The binder covers a patch of its target where strands, loops and the start of a helix meet. This patch mixes three kinds of chemistry: greasy side chains, a scatter of mostly acidic ones, and stretches of backbone that can take part in hydrogen bonds. The target is the bacterial protein PurS, a subunit of phosphoribosylformylglycinamidine synthase, which takes part in making purines. The binder is a nanobody, a single antibody domain that makes contact mainly through three loops, CDR1, CDR2 and CDR3.

Target sequence: MRVRVLITPKEGLLDPEGRAVKEILQDNGYKVKSVRVGKVVELEVDDPSQVKEMVEKFLYNPLIEEYVIE

Starting nanobody: QVQLQESGGGLVQAGGSLRLSCAASGSSYRIAIAGWYRQAPGKEREFVAGIDRDGDTNYADSVKGRFTISRDNAKNTVYLQMNSLKPEDTAVYYCAVYVVYRDGSSSNDRYTKFYWGQGTQVTVSS

Backbone model:
């Protein structure tokens, strides 16, 4: 079963890729309030109930990131 | 908060059929991944069937061809159609869901919760 994990920086914390993208867009005349750049981890698993534990133990840093399992 | 209510369990003769339902209460969320699990006395809980947000399904080998998982997003309900039941299918059946919803007014406050149902007994007599 395929499971997608979206991992993004917490709002208001350090996100150098998001800042770089925001600066480029604003320099080119777009009105952009915020930019966040994250990663997607796709897993092929037999039992999806274990994915939350996998993410929380190994795949994200809870101090600076948040995640969605979809 | 999401609460899961399973129904449709009971006693059935071998070769019979049952349809389990799992209704998720509340609003302002979507079910991303749903599944059915079962636990027989003295055994660990095992995966039975799963369905993702796109409707793609996966089954344990022991139930393939006999069980069908489905979902109705308008009713926030997940189903397990169980056909050709065997005594070894006797267990407490649990639904489980990953849900994604936003809390408050911020579009950046998406999060995932995982919920287990309370379980419904299925007993298959020989």
């Amino acid at each position: 079963m395929r499971v997608r994990v979206l991992i993004t920086p917490k709002e208001g914390l350090l996100d150098p890729e998001g800042r770089a993208v925001k600066e480029i867009l604003q320099d080119n005349g777009y009105k952009v309030k915020s930019v966040r750049v994250g990663k997607v981890v796709e897993l092929e698993v037999d039992d999806p109930s274990q994915v939350k534990e996998m993410v929380e133990k190994f795949l994200y840093n809870p101090l600076i990131e948040e995640y969605v399992i979809e | 908060q999401v609460q899961l209510q399973e129904s449709g369990g009971g006693l059935v003769q071998a070769g019979g059929s049952l349809r389990l339902s799992c209704a998720a209460s509340g609003s302002s969320y979507r079910i991303a991944i749903a599944g059915w699990y079962r636990q027989a006395p003295g055994k660990e809980r095992e995966f039975v069937a799963g369905i993702d947000r796109d409707g793609d399904t996966n089954y344990a080998d022991s139930v393939k061809g006999r069980f069908t998982i489905s979902r109705d997003n308008a009713k926030n309900t997940v189903y397990l159609q169980m056909n050709s039941l065997k005594p070894e299918d006797t267990a407490v059946y649990y639904c489980a869901v990953y849900v994604v919803y936003r809390d408050g007014s911020s579009s950046n406050d998406r999060y995932t919760k995982f919920y287990w149902g309370q379980g419904t007994q299925v007993t298959v007599s020989s």

Numbering runs sequentially along each chain, not by an antibody scheme. The structures and the outcomes here are all computed: each effect comes from a prediction model's judgment of the interface, and no experiment has confirmed any of them.

In the starting model, the binder's CDR3 carries much of the contact. Its Y98 lies against the target's P48, S49, K52 and I69, and its side chain hydrogen-bonds to the backbone of P48, S49 and K52. Nearby, T112 rests on V68 and I69 and hydrogen-bonds to the backbone of I69, V100 touches V68, and F114 covers S49. D109 sits close to E11, another negative charge. From CDR1, I33 reaches M1, V3, P48 and E70, while R30 and, from CDR2, R53 form salt bridges with E70. The framework residue Y37 bonds to D47 and to the backbone of S49.

## Candidate 1: positions 32, 98 and 111

The replacements are A32->M, Y98->A and Y111->W. In the best design so far, which is the starting one, A32 rests on the target's E70, Y98 makes the contacts described above, and Y111 only grazes Y67 and V68. The combination is predicted to impair binding, so the starting design stays in place. The model no longer settles on a reliable arrangement, so no new contacts can be read. Alanine is too small and nonpolar to replace what Y98 offers, which may contribute, but the three changes cannot be separated.

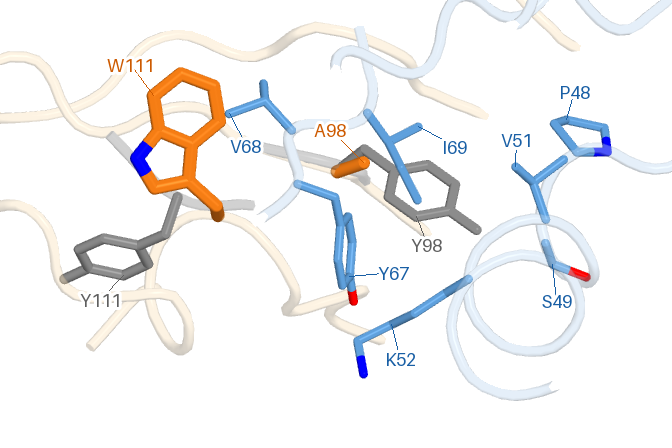
Close-up of Y98->A and Y111->W near target residues P48, S49, V51, K52, Y67, V68 and I69, with the old side chains gray, the new ones orange and the target's residues blue. Throughout, dashed lines are the polar contacts of just the one model drawn; the description keeps to bonds found in a majority of the models.

## Candidate 2: positions 30, 98 and 114

Here the replacements are R30->N, Y98->V and F114->T. R30 starts in a salt bridge with the target's E70, Y98 holds its place over P48, S49, K52 and I69, and F114 lies on S49. Binding is predicted to be impaired, and the best design so far is unchanged. Again the predicted placement is too uncertain to show what the new residues do. One plausible factor is that asparagine has no charge with which to keep the salt bridge to E70.

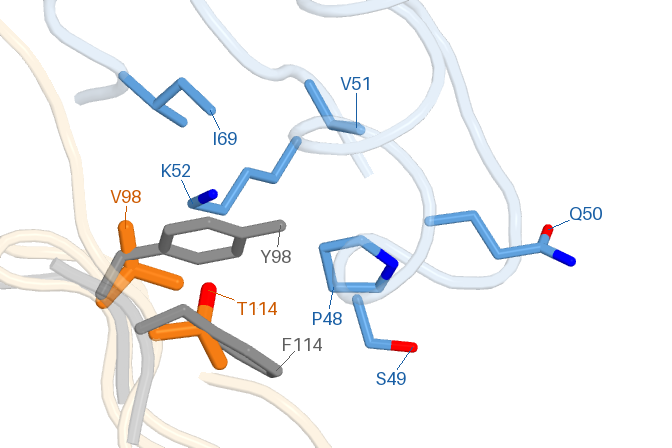
Close-up of Y98->V and F114->T near target residues P48, S49, Q50, V51, K52 and I69.

## Candidate 3: positions 32, 98 and 112

This candidate carries A32->L, Y98->E and T112->D. The old A32 touches E70, Y98 bonds to the backbone around P48, S49 and K52, and T112 sits on V68 and I69 while bonding to the backbone of I69. The set is predicted to impair binding and is not carried forward. The model offers no dependable view of the new contacts. Aspartate at 112 would bring a negative charge to a spot beside greasy V68 and I69, a likely mismatch, though not one this group can isolate.

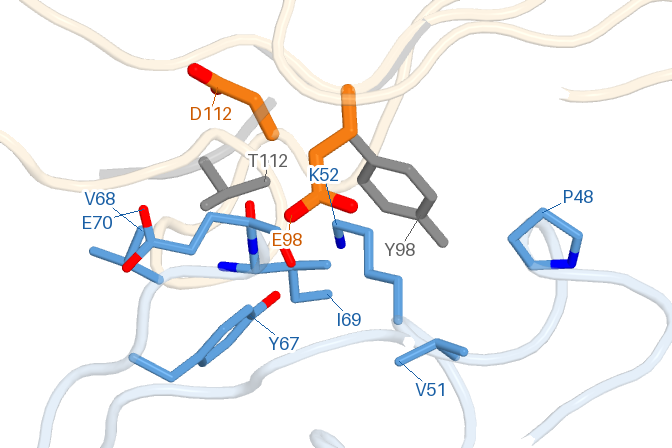
Close-up of Y98->E and T112->D near target residues P48, V51, K52, Y67, V68, I69 and E70.

## Candidate 4: positions 33, 98, 100 and 108

Four replacements arrive together: I33->D, Y98->F, V100->I and N108->T. I33 covers M1, V3, P48 and E70; Y98 has its usual packing and hydrogen bonds; V100 rests on V68; N108 comes only loosely near R36 and E66. The prediction is that binding is impaired, which leaves the starting design as the reference. No trustworthy contacts emerge for the new side chains. I33->D puts a charge where a greasy side chain met M1, V3 and P48, and places it near the negative E70, so it is a reasonable suspect among the four.

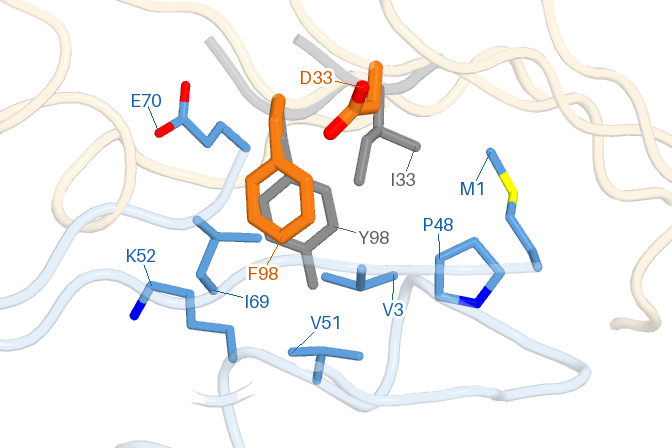
Close-up of Y98->F and I33->D near target residues M1, V3, P48, V51, K52, I69 and E70.

## Candidate 5: positions 32, 52 and 111

The replacements are A32->V, D52->E and Y111->D. A32 rests on E70, while D52 and Y111 make only glancing contact, the first with M1 and R2, the second with Y67 and V68. Together they are predicted to impair binding, and none is kept. The contacts do not explain this: the old ones are mostly slight, and the new ones cannot be read with confidence.

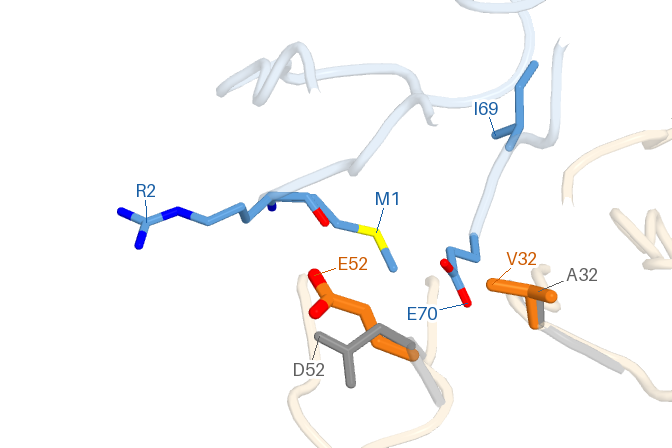
Close-up of A32->V and D52->E near target residues M1, R2, I69 and E70.

## Candidate 6: position 112

A single replacement, T112->Y, tests one position by itself. T112 touches V68 and I69, and its side chain hydrogen-bonds to the backbone of I69. The change is predicted to impair binding, and threonine stays. This time the effect belongs to position 112 alone, although the new contacts are not reliably modelled. Tyrosine is far bulkier than threonine, so it may simply not fit in the same space.

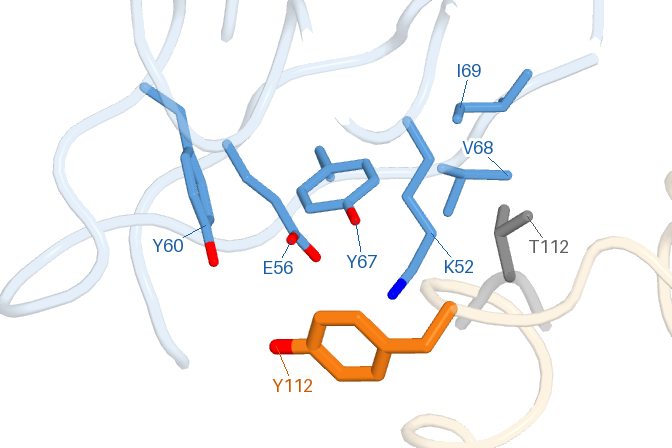
Close-up of T112->Y near target residues K52, E56, Y60, Y67, V68 and I69.

## Candidate 7: positions 51, 53, 98 and 108

This set is I51->L, R53->E, Y98->F and N108->S. I51 just reaches M1, R53 forms a salt bridge with E70, Y98 packs and bonds around P48, S49 and K52, and N108 lightly approaches R36 and E66. Binding is predicted to be impaired, so all four are dropped. The model gives no firm placement for them. R53->E would turn an attraction to the target's E70 into a repulsion, which probably does not help.

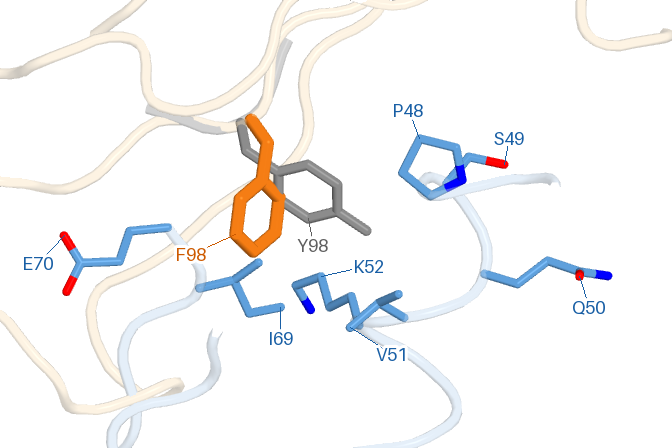
Close-up of Y98->F near target residues P48, S49, Q50, V51, K52, I69 and E70.

## Candidate 8: positions 32, 33, 98 and 112

The replacements are A32->Q, I33->M, Y98->R and T112->I. All four old residues touch the target: A32 at E70, I33 at M1, V3, P48 and E70, Y98 at P48, S49, K52 and I69, and T112 at V68 and I69. The group is predicted to impair binding and goes no further. Its contacts remain unresolved. Isoleucine cannot make the side-chain hydrogen bond that T112 makes to the backbone of I69, one possible cost among several.

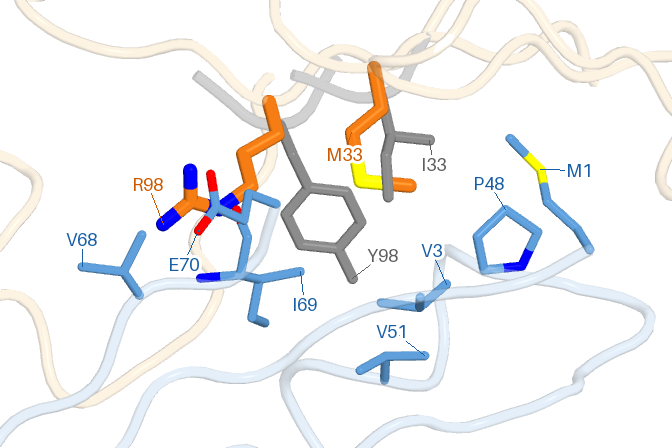
Close-up of Y98->R and I33->M near target residues M1, V3, P48, V51, V68, I69 and E70.

## Candidate 9: position 98

Now Y98->K is tried alone. The tyrosine lies against P48, S49, K52 and I69 and bonds to the backbone of the first three. Lysine is predicted to impair binding, and Y98 is retained. No confident new contacts appear, but the loss can be assigned to this position. Lysine lacks an aromatic ring and brings a positive charge close to the target's own K52, a likely poor exchange.

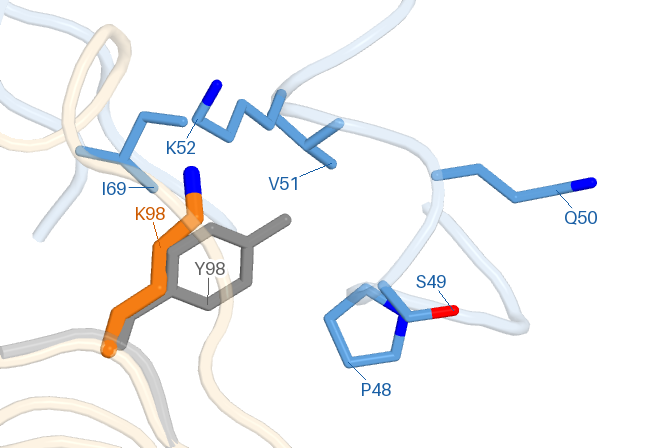
Close-up of Y98->K near target residues P48, S49, Q50, V51, K52 and I69.

## Candidate 10: positions 33, 52, 110 and 114

The replacements are I33->V, D52->N, R110->Y and F114->L. I33 covers M1, V3, P48 and E70; D52 skims M1 and R2; R110 skims L6 and V68; F114 lies on S49. The result is predicted to be roughly level, and the best design so far is kept. V33 holds on to V3 and P48 only, L114 still covers S49, and Y110 stays at the margin. N52 gains a hydrogen bond to the backbone of R2, and the unchanged N58 gains one to the backbone of D46. Gains and losses may offset each other.

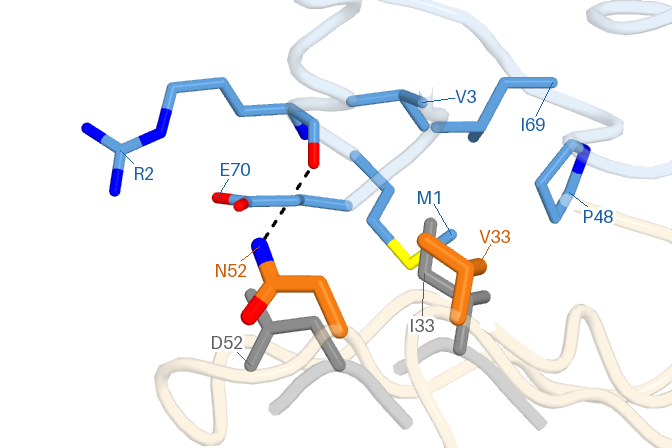
Close-up of I33->V and D52->N near target residues M1, R2, V3, P48, I69 and E70.

## Candidate 11: positions 50, 108 and 112

This candidate has G50->I, N108->W and T112->W. G50 barely meets M1, N108 is only loosely near R36 and E66, and T112 makes its packing and backbone bond at I69, with V68 alongside. The trio is predicted to impair binding, and the reference design does not change. The new side chains have no reliable placement. All three are much larger than those they replace, so crowding is a fair guess.

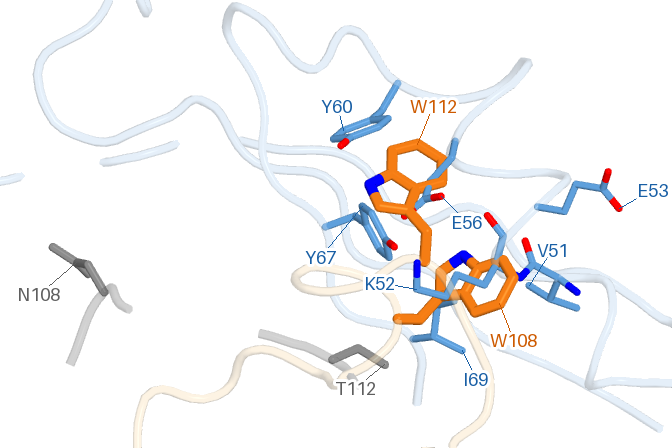
Close-up of N108->W and T112->W near target residues V51, K52, E53, E56, Y60, Y67 and I69.

## Candidate 12: positions 54, 99 and 109

The replacements are D54->N, V99->A and D109->R. D54 and V99 have no steady contact with the target, while D109 sits near E11, negative beside negative. The set is predicted to improve binding and becomes the best design so far. R109 now lies against E66 and forms a salt bridge with it; N54 and A99 still touch nothing steadily. Swapping a negative charge for a positive one beside acidic residues is the likeliest reason, though the other two changes are not ruled out. Some contacts fade elsewhere, including that of I33 with P48.

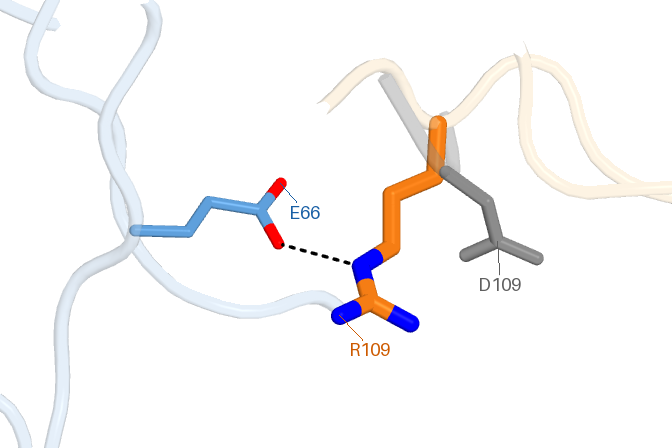
Close-up of D109->R near target residue E66.

## Candidate 13: position 98

Y98->F is tested on its own in the updated design. Y98 still packs on P48, S49, K52 and I69 and bonds to the backbone of P48, S49 and K52. The replacement is predicted to impair binding, so tyrosine remains. F98 keeps its place against P48, S49 and I69 but loses the hydrogen bonds and the contact with K52. Phenylalanine is tyrosine without the hydroxyl group, so that group probably matters here.

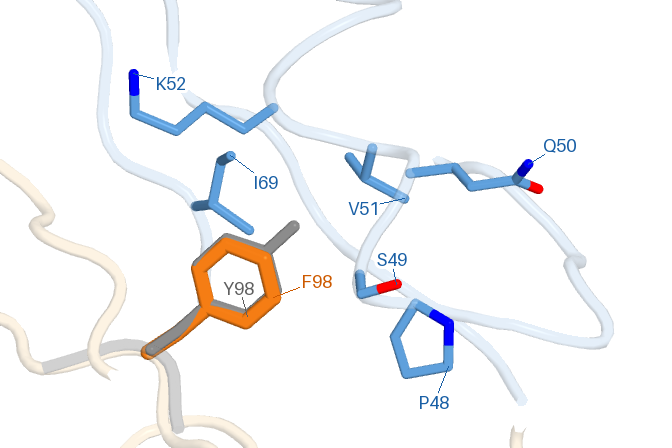
Close-up of Y98->F near target residues P48, S49, Q50, V51, K52 and I69.

## Candidate 14: position 103

The only replacement is D103->R, in a part of CDR3 where D103 has no steady contact with the target. It is predicted to improve binding and is carried forward. R103 forms a salt bridge with E66, while R109 no longer packs against that residue. The opposite charges offer a simple explanation, and because the change stands alone, the gain belongs to it.

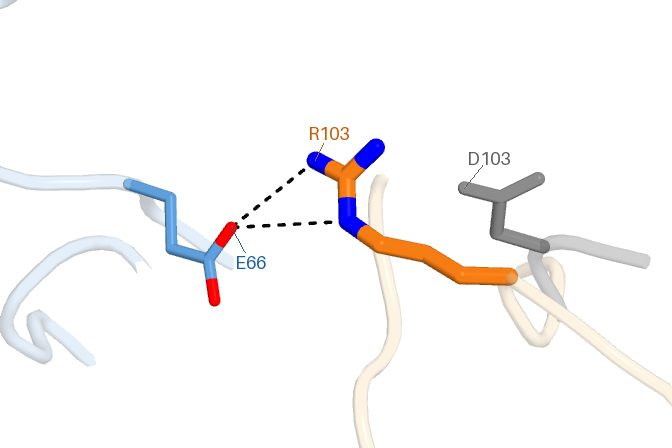
Close-up of D103->R near target residue E66.

## Candidate 15: positions 30, 31, 52 and 58

Four replacements come together: R30->S, I31->V, D52->N and N58->S. In the current design R30 has only slight contact with E70, I31 has none that lasts, D52 brushes M1, and N58 rests on M1. The group is predicted to improve binding, and all four are kept. N52 hydrogen-bonds to the backbone of R2, while S58 touches M1 and D46 and bonds to the backbone of D46. S30 and V31 make no steady contact, and R53 loses its contact with E70. The new polar bonds in CDR2 may account for the gain, but the changes are not separated.

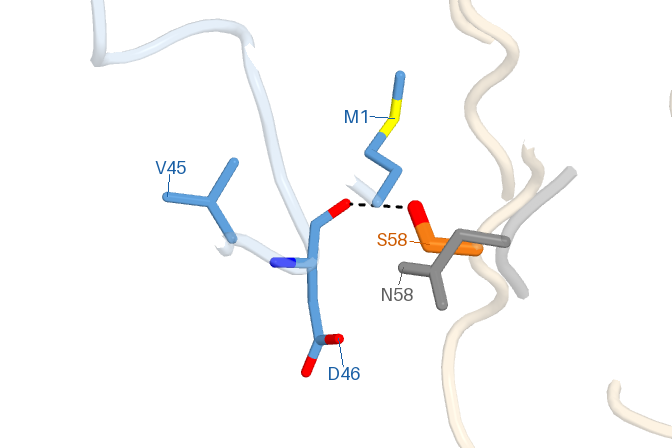
Close-up of N58->S near target residues M1, V45 and D46.

## Candidate 16: positions 98, 111 and 112

The replacements are Y98->S, Y111->F and T112->V. Y98 has its packing and backbone bonds, Y111 grazes Y67 and V68, and T112 packs on I69 and bonds to its backbone. This trio is predicted to impair binding by a wide margin, and the best design so far stands. S98 scarcely reaches I69, F111 is still marginal, and V112 settles on Y67 and V68 without the old hydrogen bond. Serine is probably too small to cover what tyrosine covered, though the share of each change is unknown.

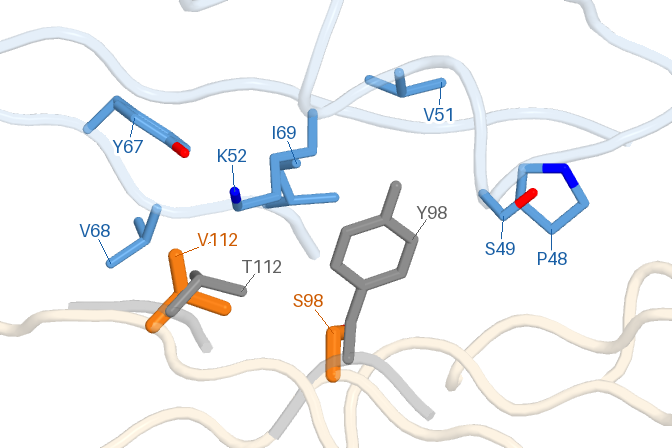
Close-up of Y98->S and T112->V near target residues P48, S49, V51, K52, Y67, V68 and I69.

## Candidate 17: positions 51, 56, 98 and 109

This set is I51->F, D56->E, Y98->D and R109->H. I51 and D56 make light contact around M1, with D56 also near R2. Y98 keeps its established role, and R109 forms salt bridges with E11 and E66, although the target's positive R36 is also close. Binding is predicted to be greatly impaired, and nothing is carried forward. The model gives no reliable new contacts. Histidine usually carries less positive charge than arginine, so weaker pairing with the acidic residues could be part of the loss.

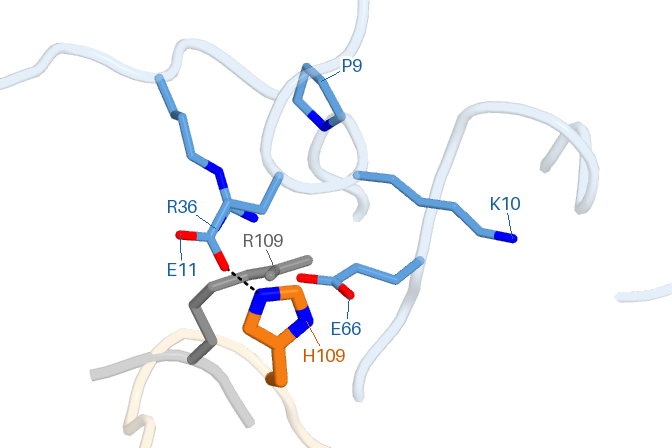
Close-up of R109->H near target residues P9, K10, E11, R36 and E66.

## Candidate 18: positions 29, 101, 104 and 113

The replacements are Y29->F, Y101->Q, G104->P and K113->E. None of the four old residues has a steady contact with the target. Together they are predicted to improve binding, and they join the best design so far. F29, Q101 and P104 still touch nothing steadily, and E113 comes only lightly near K52. Y98 gains a hydrogen bond to the backbone of V51, while R109 loses its salt bridge with E11. These contacts do not clearly explain the gain, and no single replacement can be credited.

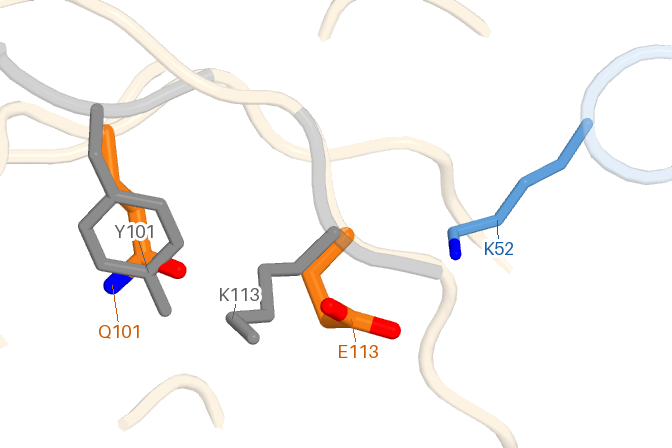
Close-up of K113->E and Y101->Q near target residue K52.

## The overall best and what this target wants

The design from candidate 18 is the overall best, with binding predicted to be far stronger than that of the starting design.

Final nanobody: QVQLQESGGGLVQAGGSLRLSCAASGSSFSVAIAGWYRQAPGKEREFVAGINRNGDTSYADSVKGRFTISRDNAKNTVYLQMNSLKPEDTAVYYCAVYAVQRRPSSSNRRYTEFYWGQGTQVTVSS

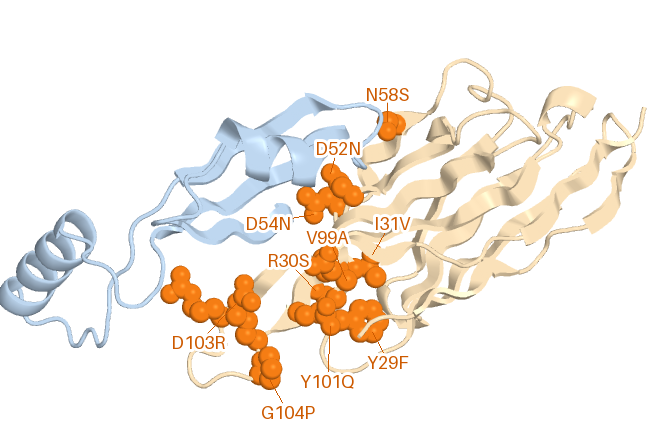
The whole final complex, with the target pale blue, the binder pale orange and the side chains that differ from the start shown as orange spheres.

The predictions favor keeping tyrosine at binder position 98. It combines an aromatic surface against P48, S49, K52 and I69 with hydrogen bonds to the target's backbone. Every replacement tried there is in a candidate predicted to be worse, and lysine and phenylalanine each fall short alone.

Position 112 appears to want a compact side chain that can hydrogen-bond, as threonine does to the backbone of I69. Tyrosine alone is predicted to be worse; aspartate, isoleucine, tryptophan and valine also appear in losing groups, where their own effects are uncertain.

Facing the acidic E66, the predictions favor positive charge. D103->R shows this alone, and D109->R agrees as part of a group. In the final model, R109 keeps the salt bridge with E66 and R110 makes one with E70, while R103 has no listed contact, so its early salt bridge should not be taken as fixed.

Near M1, R2 and D46, small polar side chains look suitable: N52 and S58 bond to the target's backbone, though their benefit was seen only in company. At position 33, a greasy side chain suits M1, V3 and P48; valine was tolerated in a mixed group, while aspartate and methionine appeared in losing ones. F114 covers S49, and leucine kept that contact in the same level-scoring group.

What the predictions advise against most clearly is giving up the tyrosine at 98 or putting a bulky tyrosine at 112. More tentatively, they disfavor negative charge facing E11, E66 and E70. The last improvement is a reminder that residues away from the interface can matter in the model for reasons its contacts do not show.